The target was a SWIM-type domain-containing protein from Cytophagales.

Target sequence: MHIDNFEQHIDTTIIERGFEYFEDDLVKDVEQVDQGEFNAIVTGNDNYEVYIRLDQDANIIEKDCNCPYDWGNTCKHEVALLFHIREHALHKQALSSIELRIMLDELSEEELRDFVFIALKKNHTLREDFTSKFG

Starting minibinder sequence: SEEQLFVAEALKEYMEVRNFIKANVASMSLEDAIELALDFIEKMMKKAGGKEDQEELTVRLGESLVKRYEKFKKELQ

Modelled complex:
């Protein structure tokens, strides 16, 4: 099952319900924790924790949701995150590299320095990486 | 299945039109958005070929395009 064809492998009712969650902006706090690994909160009656992992070819190799719906292979909350990843994470990654470069080139040295300083204060791992690379 | 293939194509086409509306909403009239929704419906109705469930999905998605225009237009305000 691939990120570009998952609809062909999942019941159409579940696909349509997951699409509604995605379209209504109920996929929250999406975090790419590593290349191809995504966590999110999908909001319905409760907040459900959803995890999706893609391999290098964008095949879906792991998926998990803590919702009580567990009798099918894929639930609507997992589908909602799959739509989010395909629409925002993959296309946005390609465009965001170019857009990010443009944004960085347009910022002043002061704006860049201030942002980086705050980011380093908030993220211990990033601070360690920064110190290792430049220290 | 044929049903899954139709759903996949309909959602793909819907997202293309919806994203076009979002990108152009500042200069787009309601009549422009309705025309885009009707074009979407016409295209997908031909592919549904008279299948009731596929026609029903097509109409719902077409109506949703107009609702999305209205939402995006309000967000500009």

All structures and effects on binding were computed rather than measured, with each outcome reflecting how a predicted interface scored.

## Mutant 1: Gln4Phe

Gln4Phe, in binder helix 1, was far inferior by the score to the starting design, which served as the reference. Gln4 had rested against target Gln8 and Thr12 and hydrogen-bonded to the backbone of target Ile10. A phenyl ring cannot form that bond, which may explain why the mutant could not be placed reliably.

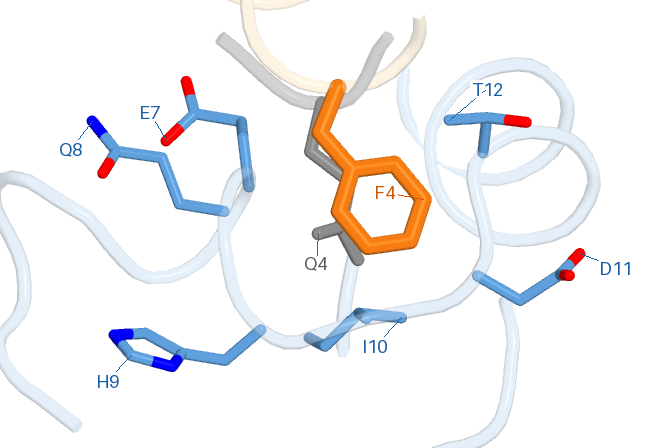
Gln4Phe near target Gln8, Ile10 and Thr12, with the old side chain gray, the new one orange and target residues blue. Each close-up shows one of several predicted models, with close polar atoms joined by dashes; some don't hold up in repeat predictions, and the text doesn't count them.

## Mutant 2: Leu5Phe

The neighboring change, Leu5Phe, scored about level with the reference and was not kept. Leucine had packed against target Gln8, whereas phenylalanine only grazed it, suggesting that this contact contributed little.

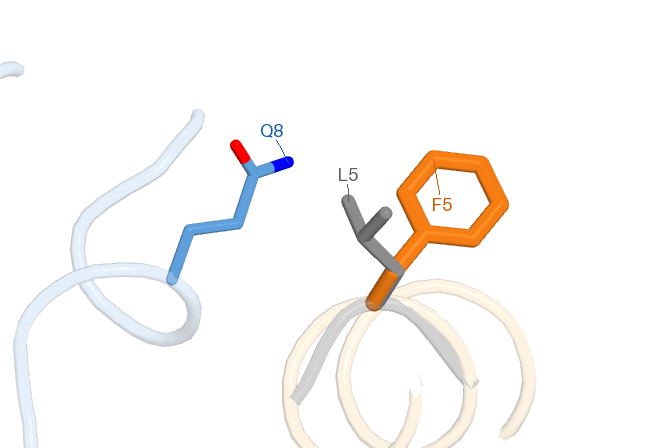
Leu5Phe beside target Gln8, with the old binder overlaid on the new pose.

## Mutant 3: Leu57Tyr

Leu57Tyr, in helix 3, was neither favored nor disfavored by the calculation, so leucine stayed. Leu57 had lain against target Glu16, while tyrosine found no lasting partner. Losing that contact apparently cost little.

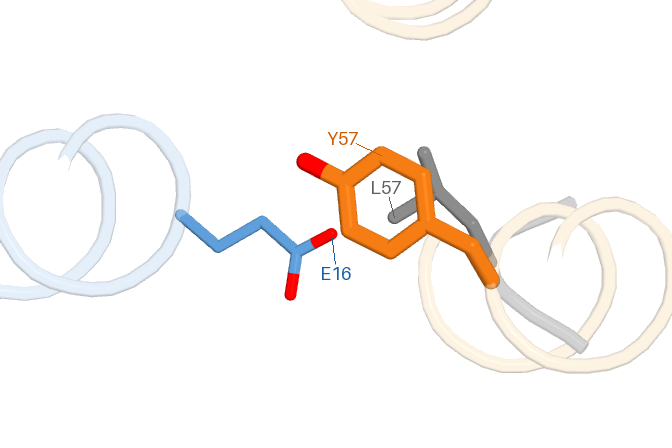
Leu57Tyr near target Glu16.

## Mutant 4: Val7Ala/Leu57Met

The calculation disfavored Val7Ala/Leu57Met. Binder Val7 in helix 1 and Leu57 had contacted target Thr12 and Glu16, respectively, but the mutant's placement was uncertain. Alanine offers less packing surface and methionine is more flexible than leucine, so either change could have been responsible.

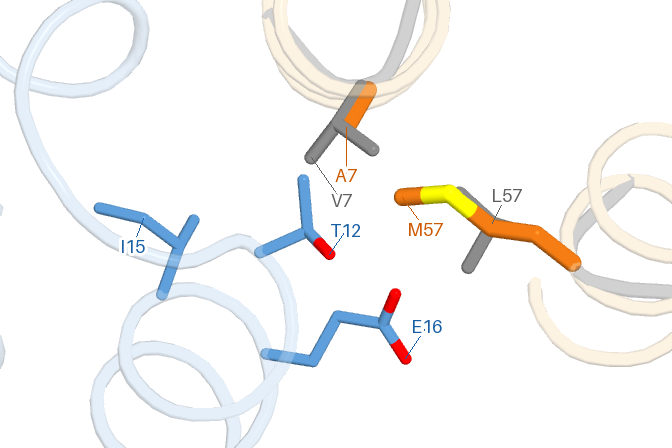
Val7Ala/Leu57Met overlaid on the reference pose, near target Thr12, Ile15 and Glu16.

## Mutant 5: Gln4Glu/Arg18Asn

Gln4Glu/Arg18Asn, both in helix 1, was strongly disfavored by the calculation and gave no dependable complex. Glutamate lacks the amide with which Gln4 could donate a hydrogen bond to the target's Ile10 backbone, and asparagine cannot replace Arg18's salt bridge to target Glu23. Both changes also made the binder more negative, probably a drawback against this acidic surface.

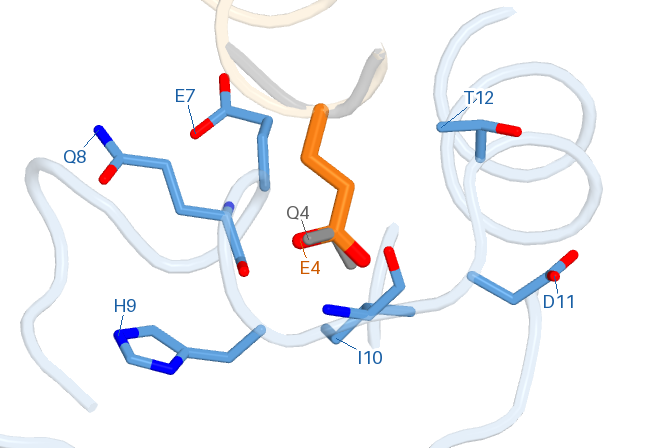
Gln4Glu overlaid on the reference pose, near target Gln8, Ile10 and Thr12.

## Mutant 6: Arg68Gln

By the score, Arg68Gln in helix 3 was far inferior. Arg68 had formed salt bridges with target Glu23 and Asp24, while also packing against Glu23 and hydrogen-bonding to its backbone. With the shorter, neutral glutamine, no convincing pose emerged, suggesting that arginine's reach and charge helped anchor the binder.

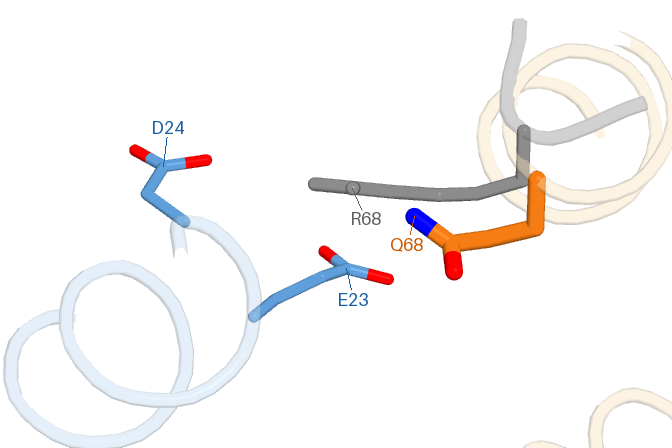
Arg68Gln near target Glu23 and Asp24.

## Mutant 7: Glu3Ile/Met15Gln

The helix 1 pair Glu3Ile/Met15Gln was heavily disfavored by the calculation, and its docking was unresolved. Binder Glu3 had only brushed target Thr12, whereas Met15 had nestled against target Phe19, Phe22 and Glu87. A polar amide may suit that aromatic patch poorly, although its effect could not be separated from that of Glu3Ile.

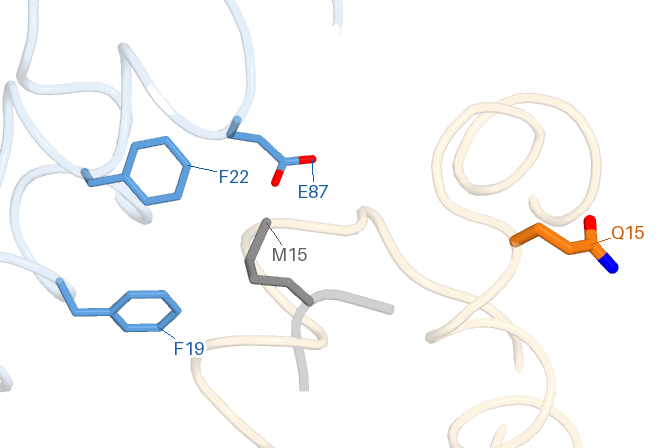
Met15Gln overlaid on the reference pose, near target Phe19, Phe22 and Glu87.

## Mutant 8: Lys71Glu

Lys71Glu, in helix 3, was comparable to the reference by the score and was not adopted. The salt bridge to target Asp25 disappeared and glutamate made no stable contact, while binder Arg18 gained packing against target Glu23. This particular charge pair appeared dispensable.

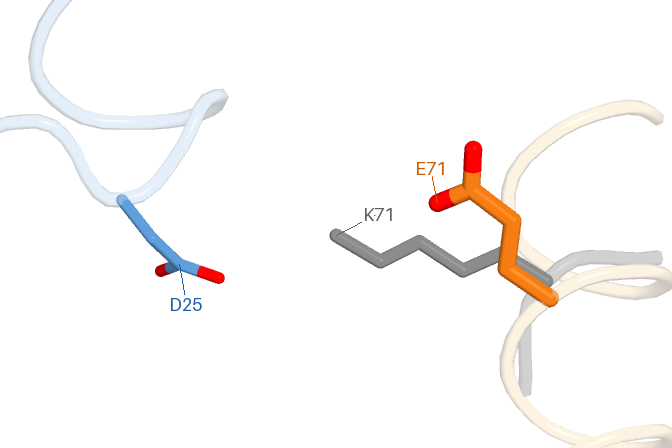
Lys71Glu near target Asp25.

## Mutant 9: Tyr14Arg/Arg60Asn

Tyr14Arg/Arg60Asn proved far inferior by the score. In helix 1, Tyr14 had packed against target Phe19 and Glu23 and hydrogen-bonded to the latter. In helix 3, Arg60 had formed a salt bridge with target Glu16. The mutant lacked a trustworthy pose, perhaps through losing the ring, the bridge or both.

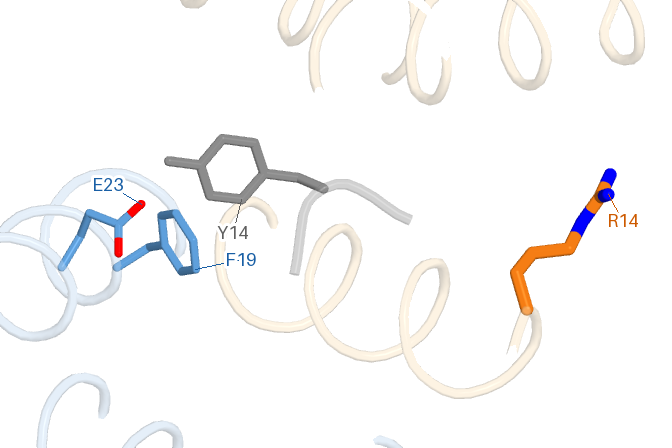
Tyr14Arg overlaid on the reference pose, near target Phe19 and Glu23.

## Mutant 10: Glu3Trp

Glu3Trp was disfavored by the calculation. Where glutamate had scarcely reached target Thr12, tryptophan packed against it and formed a hydrogen bond. These contacts did not explain the outcome, a reminder that added contact need not improve a design.

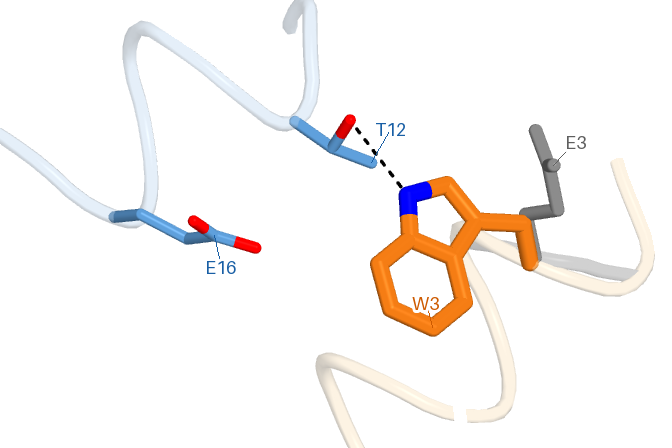
Glu3Trp near target Thr12 and Glu16, with the old binder overlaid on the new pose.

## Mutant 11: Ser64Ala/Arg68Ile

Ser64Ala/Arg68Ile, in helix 3, was inferior by the score and could not be docked with confidence. Ser64 had only skimmed target Glu23. Nonpolar isoleucine cannot reproduce Arg68's salt bridges to target Glu23 and Asp24, a plausible cause given Arg68Gln, though Ser64Ala was never tested alone.

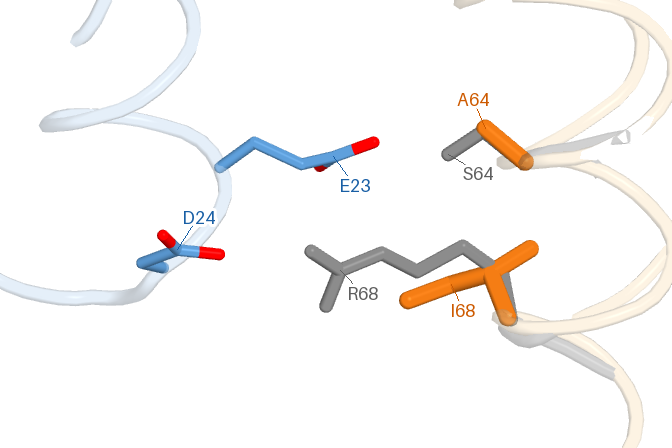
Ser64Ala/Arg68Ile overlaid on the reference pose, near target Glu23 and Asp24.

## Mutant 12: Leu5Ser/Met15Phe

Leu5Ser/Met15Phe was favored by the calculation and became the reference. Ser5 gave up the contact with target Gln8, while Phe15 kept methionine's contacts with target Phe19, Phe22 and Glu87 and also reached Phe83. A ring plausibly fitted this aromatic cluster better, but neither change was isolated.

Elsewhere, binder Leu61 gained packing against target Phe19, and binder Arg68 gained a salt bridge to target Asp25. Packing was lost between Arg68 and target Glu23, and between binder Ala8 and target Glu7.

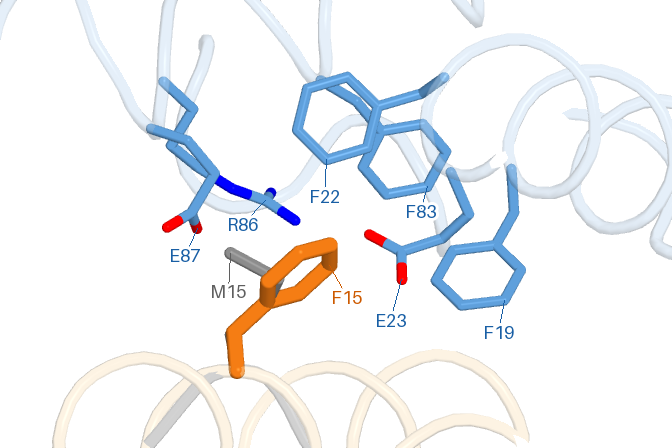
Met15Phe near target Phe19, Phe22, Phe83 and Glu87, with the old binder overlaid on the new pose.

## Mutant 13: Glu3Met/Tyr14Arg

Against the new reference, Glu3Met/Tyr14Arg was far inferior by the score. In that reference, binder Glu3 lay against target Thr12 and binder Tyr14 still engaged target Phe19 and Glu23, but the mutant had no reliable placement. Both pairs containing Tyr14Arg had fared badly, hinting that the ring mattered, although replacing Glu3 alone had also been costly.

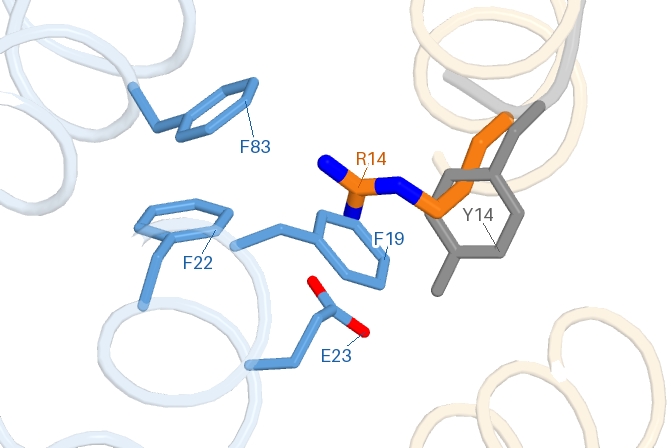
Tyr14Arg overlaid on the reference pose, near target Phe19, Phe22, Glu23 and Phe83.

## Mutant 14: Gln54Arg

Gln54Arg, in helix 3, was superior by the score and joined Leu5Ser/Met15Phe in the reference. Neither side chain touched the target consistently, so direct contacts offered no explanation. Longer-range attraction to the acidic target surface was one possibility.

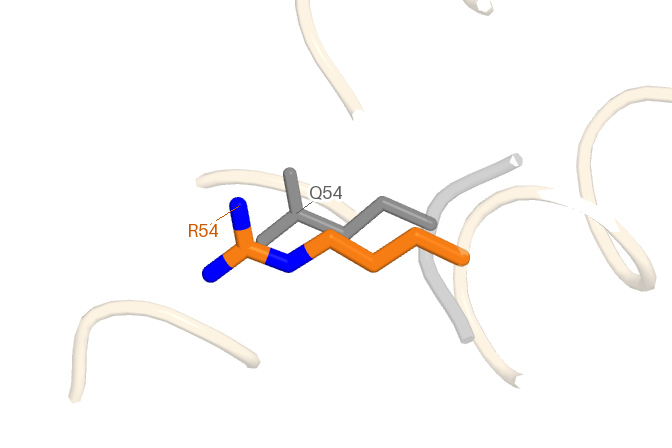
Gln54Arg, with no target residue close enough to be drawn.

## Mutant 15: Val7Leu/Leu61Met

The calculation strongly disfavored Val7Leu/Leu61Met. Leu7 retained valine's contact with target Thr12 and extended to Ile15 and Glu16, while Met61 in helix 3 met target Phe19 as leucine had. Binder Leu11 and Arg18 gained packing against target Glu7 and Phe22, respectively. The contacts did not account for the drop or show which change caused it.

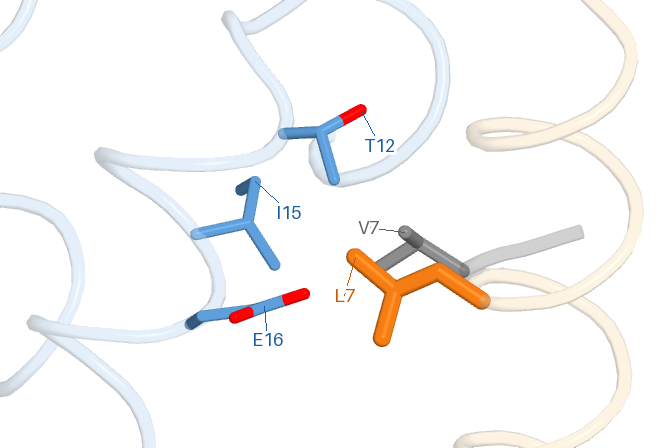
Val7Leu near target Thr12, Ile15 and Glu16.

## Mutant 16: Glu3Leu

Glu3Leu was far inferior by the score. Both side chains made only glancing contact with target Thr12, leaving the result unexplained at the interface. Glutamate often stabilizes the beginning of a helix and tolerates solvent well, which might be why both leucine and tryptophan fared worse here.

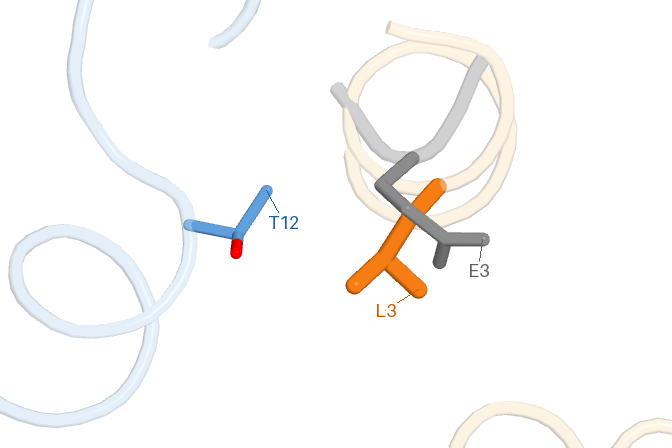
Glu3Leu near target Thr12.

## Mutant 17: Leu57Phe

The calculation favored Leu57Phe, which was carried into the reference. Like leucine, phenylalanine lay against target Glu16, and binder Arg18 gained packing against target Phe22. The flat ring may have covered the target glutamate's methylene groups better. Tyrosine had not held this contact, perhaps because of its hydroxyl or because it was tested in an earlier reference.

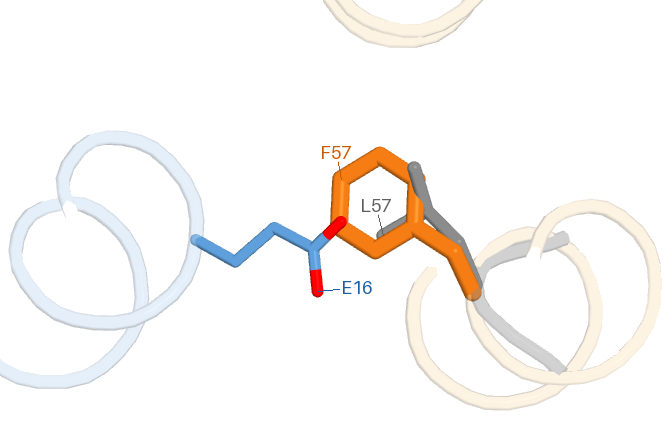
Leu57Phe near target Glu16.

## Mutant 18: Arg18Tyr/Arg68Thr

Arg18Tyr/Arg68Thr was strongly disfavored by the calculation. Tyr18 stayed against target Phe22 and hydrogen-bonded to target His88, but lost arginine's salt bridge to target Glu23. Thr68 had no persistent contact, whereas Arg68 had bridged target Glu23 and Asp25. Binder Tyr14 and Lys71 also lost their hold on target Glu23.

New hydrogen bonds joined binder Asn19 and Lys22 to target Glu87 and His88, respectively, and binder Arg60 paired with target Glu23. These apparently could not compensate for the disrupted network.

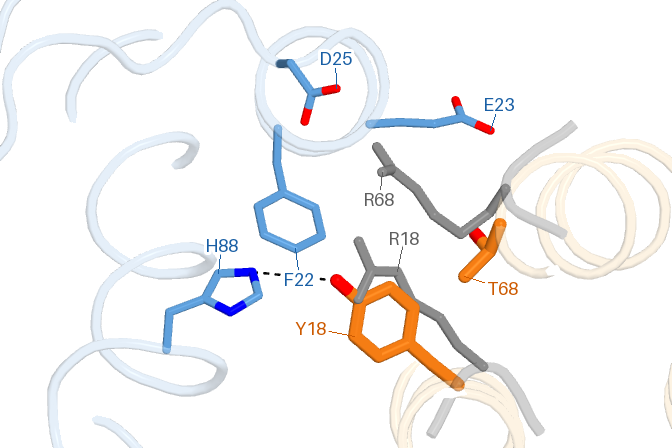
Arg18Tyr/Arg68Thr near target Phe22, Glu23, Asp25 and His88.

## What the predictions favored

The best design carried Leu5Ser/Met15Phe/Gln54Arg/Leu57Phe and was far superior to the start by the score, with a confidently predicted interface.

Final sequence: SEEQSFVAEALKEYFEVRNFIKANVASMSLEDAIELALDFIEKMMKKAGGKEDREEFTVRLGESLVKRYEKFKKELQ

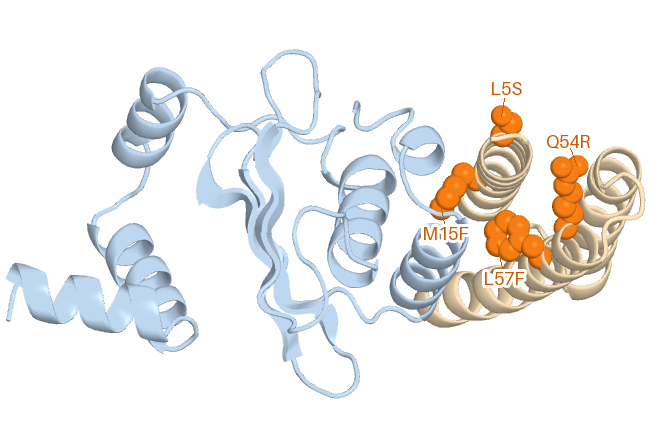
The final complex, with the target pale blue, the binder pale orange and side chains that differ from the start as orange spheres.

The predictions favored a binder that covered the target's aromatic patch of Phe19, Phe22 and Phe83 with aromatic and hydrophobic side chains, here Leu11, Tyr14, Phe15 and Leu61. They also favored arginines at binder positions 18, 60 and 68, facing target Glu16, Glu20, Glu23 and Asp25. Of these, Arg68 had the clearest evidence, while nearby binder Lys71 was replaceable.

Single changes further supported glutamine at binder position 4 for its hydrogen bond to the target backbone, phenylalanine at 57 against target Glu16, and, for less clear reasons, glutamate at 3 and arginine at 54.

The calculations argued against large hydrophobic residues at binder positions 3 and 4 and against removing the charge at 68. On the weaker evidence of paired changes, they also discouraged resizing Val7, placing a polar residue at 15, or replacing Tyr14, Arg18 or Arg60.